Designing a minibinder for universal stress protein UspA

The target is universal stress protein UspA from Halobacteriales.

Target sequence: MCLLGEYCCMTTYLVGTDGLETSAALSEYLGETVREGDVVHVVCALGPTPEQAEIDRGEEAIAVFADGLGDRISVEHHRPIRSTPPARELLITAREVDADRIVVGLRQHSRTERVISGSTAQDVLKNADRPVVAVPLDAA

Starting binder sequence: PPPAFVIGVGEDYDYEEAFEAFYEYYERDVANGDDEEAREQYLEILEIIRERIEKKRAAAAAAAQ

Every structure and binding outcome here comes from computational prediction, and none has been measured.

1. What happens when the starting binder takes V9A and R52K? Result: predicted binding is about the same, and the starting design stays. A9 rests against the target's D129 and R130 as valine does, and K52 keeps arginine's hydrogen bond to the backbone of target L125. A smaller side chain seems sufficient at position 9, and either long, basic residue can reach that backbone.

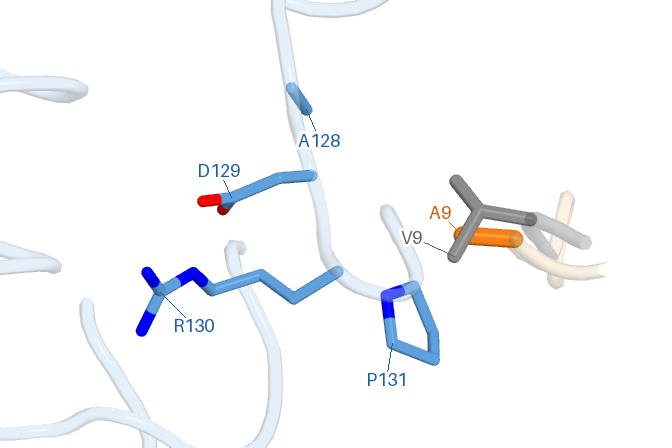
V9A near target D129 and R130, with the old side chain in gray, the new one in orange and target residues in blue. Only one of the repeated predictions is pictured each time, with dashes for its possible hydrogen bonds; some don't hold up in repeat predictions, and the text doesn't count them.

2. How does the binder fare with two new leucines, F5L and D35L? Result: it is predicted to bind far more weakly. L5 keeps the backbone hydrogen bond to target A134 but loses the ring's contact with target P136. L35 still touches the target's H109 and S110, but cannot reproduce aspartate's salt bridge to R107 or hydrogen bond to the S110 backbone. Binder E37 also loses its packing against target R107, and binder Q41 its hydrogen bond to target Q122. Either change could be costly.

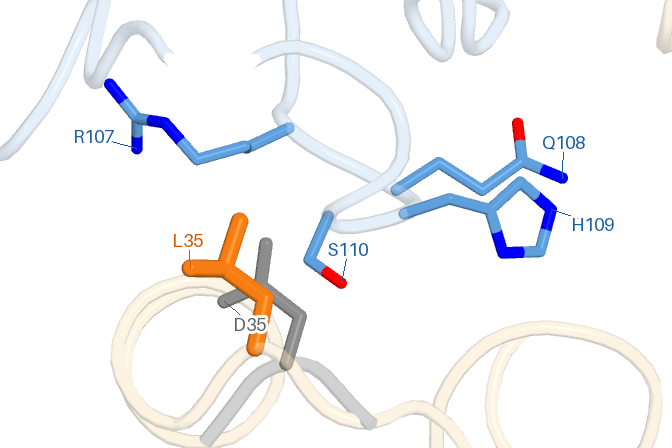
D35L beside target R107, H109 and S110.

3. What do P1Y and A38I do together? Result: the mutant comes out behind in the prediction. P1 only grazes target E32, and Y1 finds no lasting partner. In the binder's second helix, I38 extends alanine's contacts with target R107 and Q108 to H109 and S110. However, binder D35 stops packing against target R107 and H109, and binder E37 against R107, which suggests that the larger side chain crowds its neighbors out.

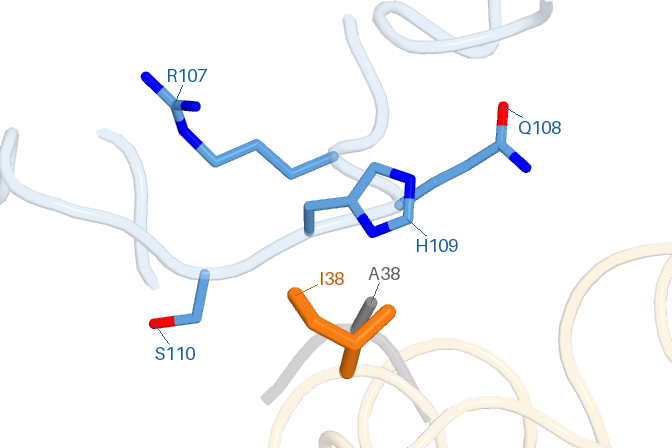
A38I alongside target R107, Q108, H109 and S110.

4. What is the effect of D35E with I45D? Result: predicted binding is much weaker, and the binder cannot be placed reliably on the target. In the starting design, D35 engages the target loop from R107 to S110, while I45, in the second helix, lies against target L106 and L125. Burying a charge against leucines is a plausible problem, though the longer acid at position 35 may contribute.

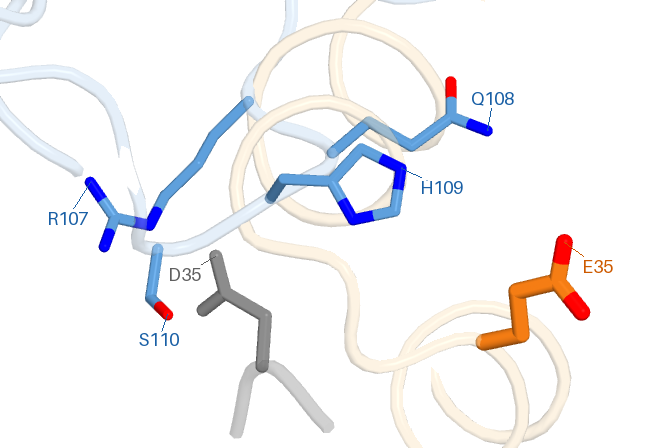
D35E near target R107, H109 and S110, with the mutant laid onto the earlier design's pose.

5. And if D35E is paired with Q41E? Result: this mutant is predicted to bind more weakly. E35 touches only target H109, giving up aspartate's salt bridge and hydrogen bond. Binder Q41, in the second helix, packs against target L106 and hydrogen-bonds to Q122 and the R107 backbone, whereas E41 turns to target S119. Glutamate lacks the amide's hydrogen bond donor, which may explain that switch, but the two changes cannot be weighed separately.

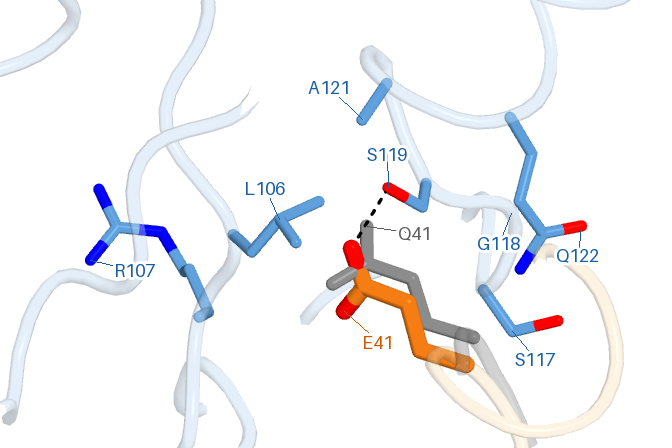
Q41E among target L106, R107, S119 and Q122.

6. Where do E11P and E44D leave the binder? Result: predicted binding is stronger, and this becomes the best design so far, with both changes carried forward. Position 11, in a loop, has no stable target contact before or after. D44 gives up glutamate's salt bridge to target K126 but adds a hydrogen bond to target Q122, and binder P2 gains contact with target V135. The shorter acid may suit Q122, or proline may stiffen the loop; neither effect is isolated.

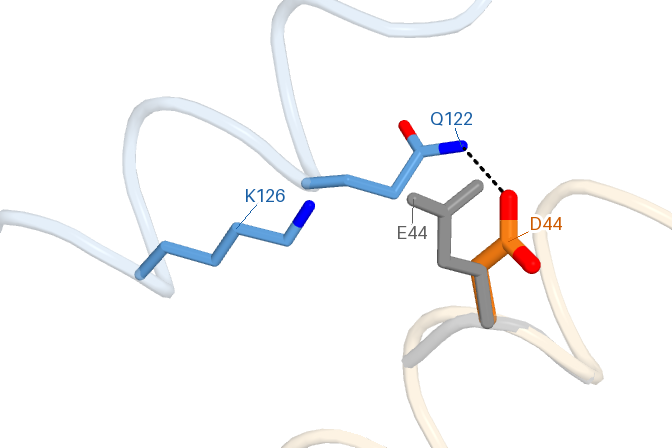
E44D next to target Q122 and K126.

7. What comes of removing one proline and adding another, with P3A and G8P? Result: the mutant falls far behind the best design so far in the prediction. Where P3 sits against target P136, A3 only brushes it and V135. P8 loses glycine's faint contact with target P131, and binder P2 leaves target V135. Proline at position 8 may distort the adjoining binder strand, which pairs with the target's backbone.

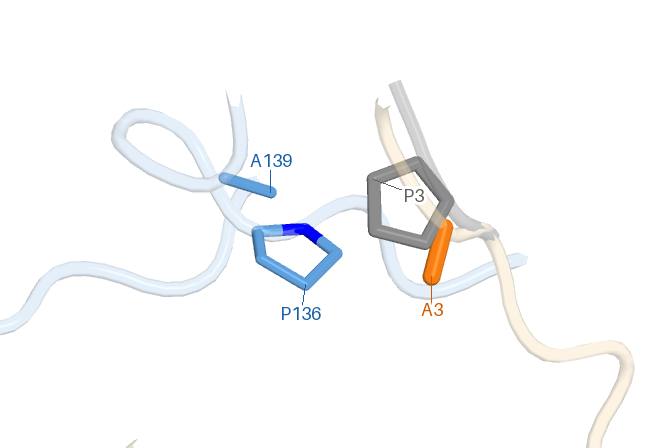
P3A near target P136 and A139.

8. How does the combination of P2A, Y25S and Q41L perform? Result: it is predicted to bind much more weakly. S25, in the first helix, loses tyrosine's contact with target P136. L41 still touches target L106 but cannot make glutamine's hydrogen bonds to the target's Q122 and the backbone of R107 and G118. Position 2 moves from target E28 and V135 to P136, which binder P3 no longer packs against. The missing ring and amide are both likely costs.

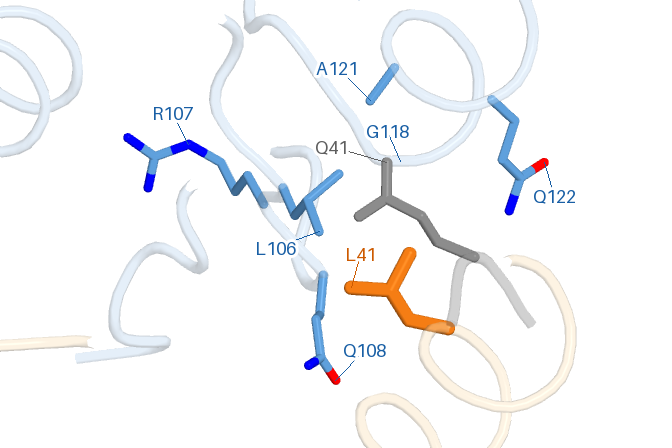
Q41L among target L106, R107, G118 and Q122.

9. Do P1S and Y42W make a difference? Result: the prediction is essentially level, so neither is kept here. S1 replaces proline's packing against target E32 with a hydrogen bond. In the second helix, W42 retains tyrosine's contact with target L106, reaches P136 and hydrogen-bonds to the R107 backbone. There appears to be room for a larger aromatic ring, although the added contacts bring no clear advantage.

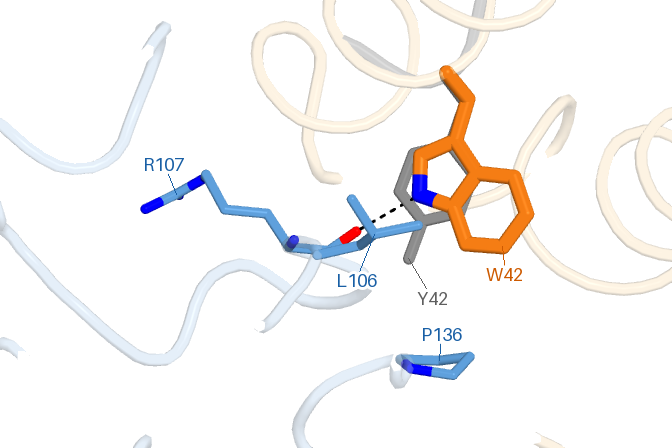
Y42W beside target L106, R107 and P136.

10. What about A4L together with E37D? Result: predicted binding is weaker. L4 keeps alanine's contact with target Y29 and adds V133. In the best design so far, E37 only skims target V115, whereas D37 lies against target R107 and forms a salt bridge with R114. Both positions gain contacts, so the contacts do not explain this outcome.

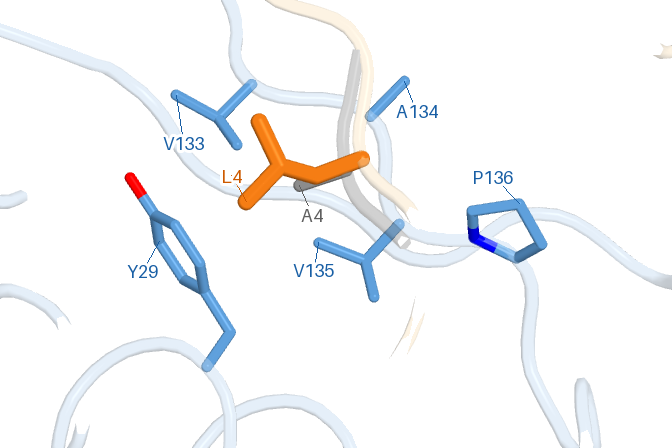
A4L near target Y29, V133 and V135.

11. How do P2T, P3A and V9A play out? Result: the mutant comes out about even in the prediction, and the best design so far stands. T2 trades proline's contacts with target E28 and V135 for packing against Y29 and hydrogen bonding to E32. A3 still meets target P136, and A9 still meets target D129 and R130. Since P3A is tolerated here, G8P looks the likelier cause of the drop in mutant 7.

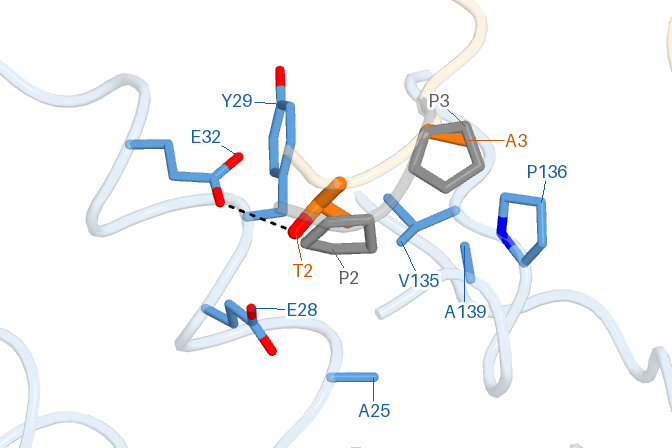
P2T and P3A with target E28, Y29, E32, V135 and P136.

12. What follows from D35S, Q41Y and Y42G? Result: predicted binding is far weaker. G42 has no side chain to cover target L106, and S35 keeps only a trace of aspartate's contact with target H109. Y41 spreads along the target loop and retains the hydrogen bond to its G118 backbone, but loses those to R107 and Q122. Binder P2, D44 and I45 also lose packing against target V135, Q122 and L106, respectively. Uncovering L106 may account for part of the drop.

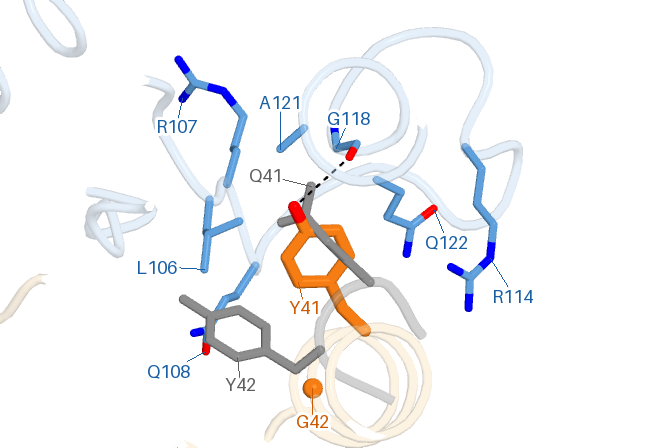
Q41Y and Y42G around target L106, R107, G118 and Q122.

13. How does the binder respond to P3A, D44E and I45V? Result: predicted binding is little changed, and the mutant is set aside. A3 stays against target P136, and E44 keeps the hydrogen bond to target Q122. The shorter V45 touches target L125 but no longer L106, and binder P2 loses target V135. Read alongside mutant 4, this suggests that position 45 accepts a smaller hydrophobic residue more readily than a charge. It also cautions against crediting D44 alone for mutant 6.

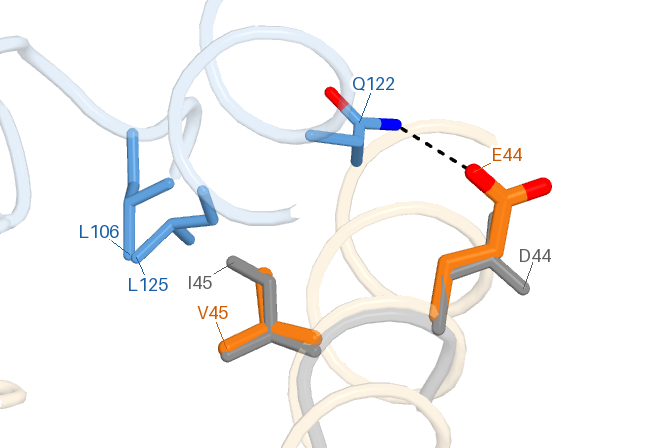
I45V and D44E beside target L106, Q122 and L125.

14. What do the neighboring changes A4V and F5L bring? Result: the mutant is predicted to bind far more weakly. V4 adds target V133 and V135 to alanine's contact with Y29. L5 holds the backbone pairing with target A134 but loses P136, and binder P2 and P3 lose their packing too. Both mutants containing F5L fall a long way, which points to a role for the aromatic ring, although neither tests it alone.

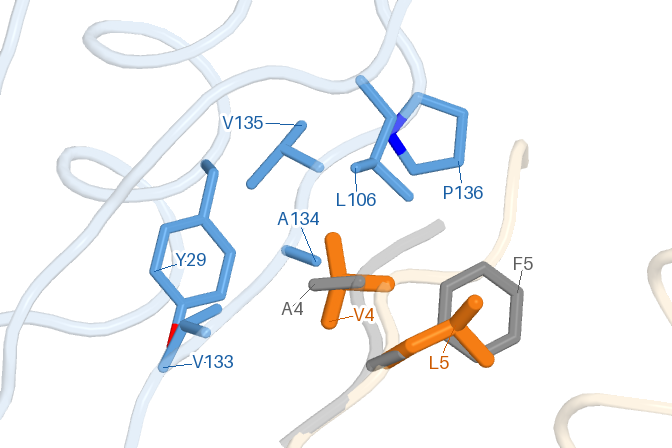
A4V and F5L with target Y29, V133, A134, V135 and P136.

15. What happens with larger side chains in both helices, F22W and A38Y? Result: the design comes out far behind in the prediction. W22 loses phenylalanine's contact with target L106, while Y38 meets target Q108 where alanine only grazes R107. The whole binder shifts: its N-terminal contacts rearrange around target V135 and P136, and its Q41 gains a hydrogen bond to the target's L106 backbone. The extra bulk probably does not fit the earlier arrangement.

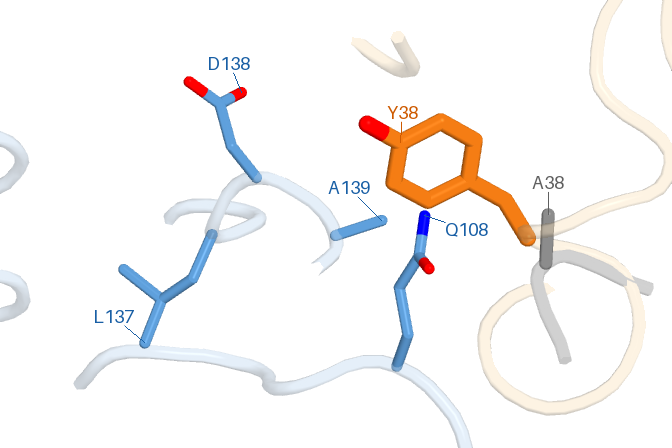
A38Y near target Q108, L137, D138 and A139, with the old binder laid onto the new pose.

16. How do F22M and Y25E, both in the first helix, affect the design? Result: predicted binding is much weaker, with no dependable model of the complex. In the best design so far, F22 covers target L106 and Y25 rests on target P136. Removing both rings and bringing a charge toward this nonpolar patch plausibly undermines the fit, but there are no reliable new contacts to confirm it.

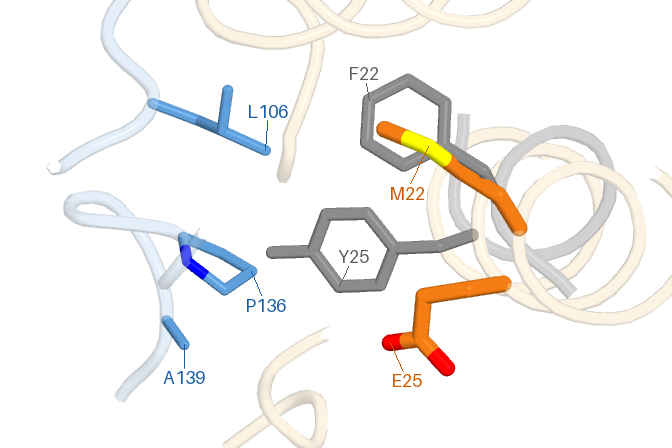
Y25E and F22M near target L106 and P136, with the mutant laid onto the earlier design's pose.

17. What if the opening prolines are all replaced, through P1S, P2T and P3A? Result: the mutant is predicted to bind more tightly and becomes the best design so far, keeping all three changes. S1 only brushes target E28 and E32, where proline packs against E32. T2 moves from target E28 and V135 to Y29, and A3 stays on target P136. A more flexible terminus may settle better, but these same changes appear in mutants 9 and 11 without a gain, and the local contacts do not explain the difference.

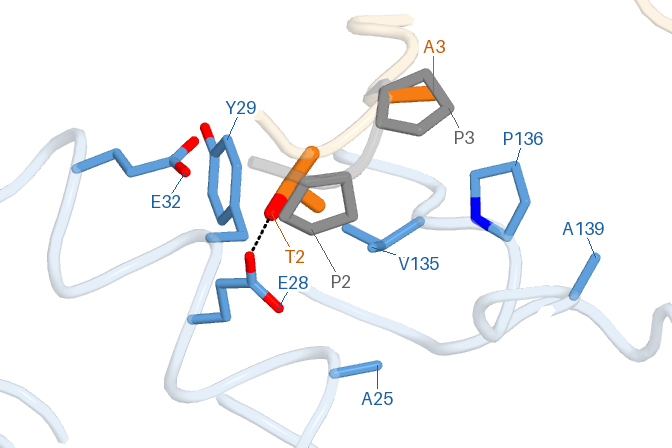
P2T and P3A near target E28, Y29, E32 and P136.

18. What is the outcome of R52K with I53R? Result: predicted binding is weaker, so neither change is adopted. K52 preserves the hydrogen bond to the backbone of target L125, and position 53 has no lasting target contact as either residue. The contacts offer no explanation. Because R52K is tolerated in mutant 1, I53R may be unsettling the binder's own fold.

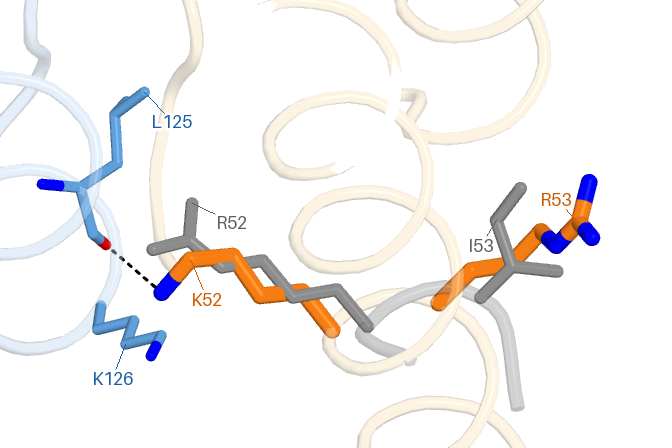
R52K and I53R near target L125 and K126.

The best design overall is mutant 17, which carries P1S, P2T, P3A, E11P and E44D. It is predicted to bind more tightly than the starting design, with a confidently modelled interface.

Final binder sequence: STAAFVIGVGPDYDYEEAFEAFYEYYERDVANGDDEEAREQYLDILEIIRERIEKKRAAAAAAAQ

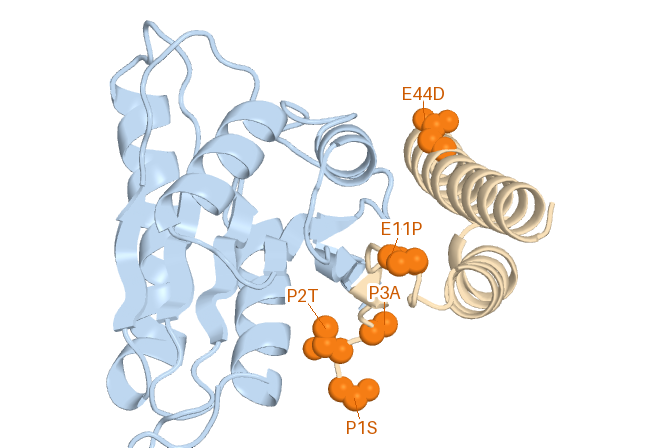
The final complex, with the target in pale blue, the binder in pale orange and side chains that differ from the start as orange spheres.

The predictions favor a binder that pairs a short strand with the target's V132 and A134, through binder I7 and F5, and covers the nonpolar surface formed by target L106, L125 and P136. That surface appears to suit aromatic rings at binder positions 5, 22, 25 and 42 and a hydrophobic residue at 45. Tryptophan is tolerated at 42, as is valine at 45. Since every mutant combines changes, these preferences are inferences.

Around that core, the predictions favor well-matched polar groups: glutamine at binder position 41 for target Q122 and the R107 backbone, aspartate at 35 for the target loop from R107 to S110, an acid at 44 for target Q122, and a basic residue at 52 for the target's L125 backbone. The favored N-terminus has small residues in place of the prolines, lying along target Y29 and P136.

The changes to avoid, going by the predictions, are stripping out the aromatic rings, putting a charge at binder position 25 or 45, replacing D35 or Q41, adding bulk at 4, 22 or 38, and placing proline at 8. Added contacts alone are a poor guide, since several mutants gain them and are still predicted to bind more weakly.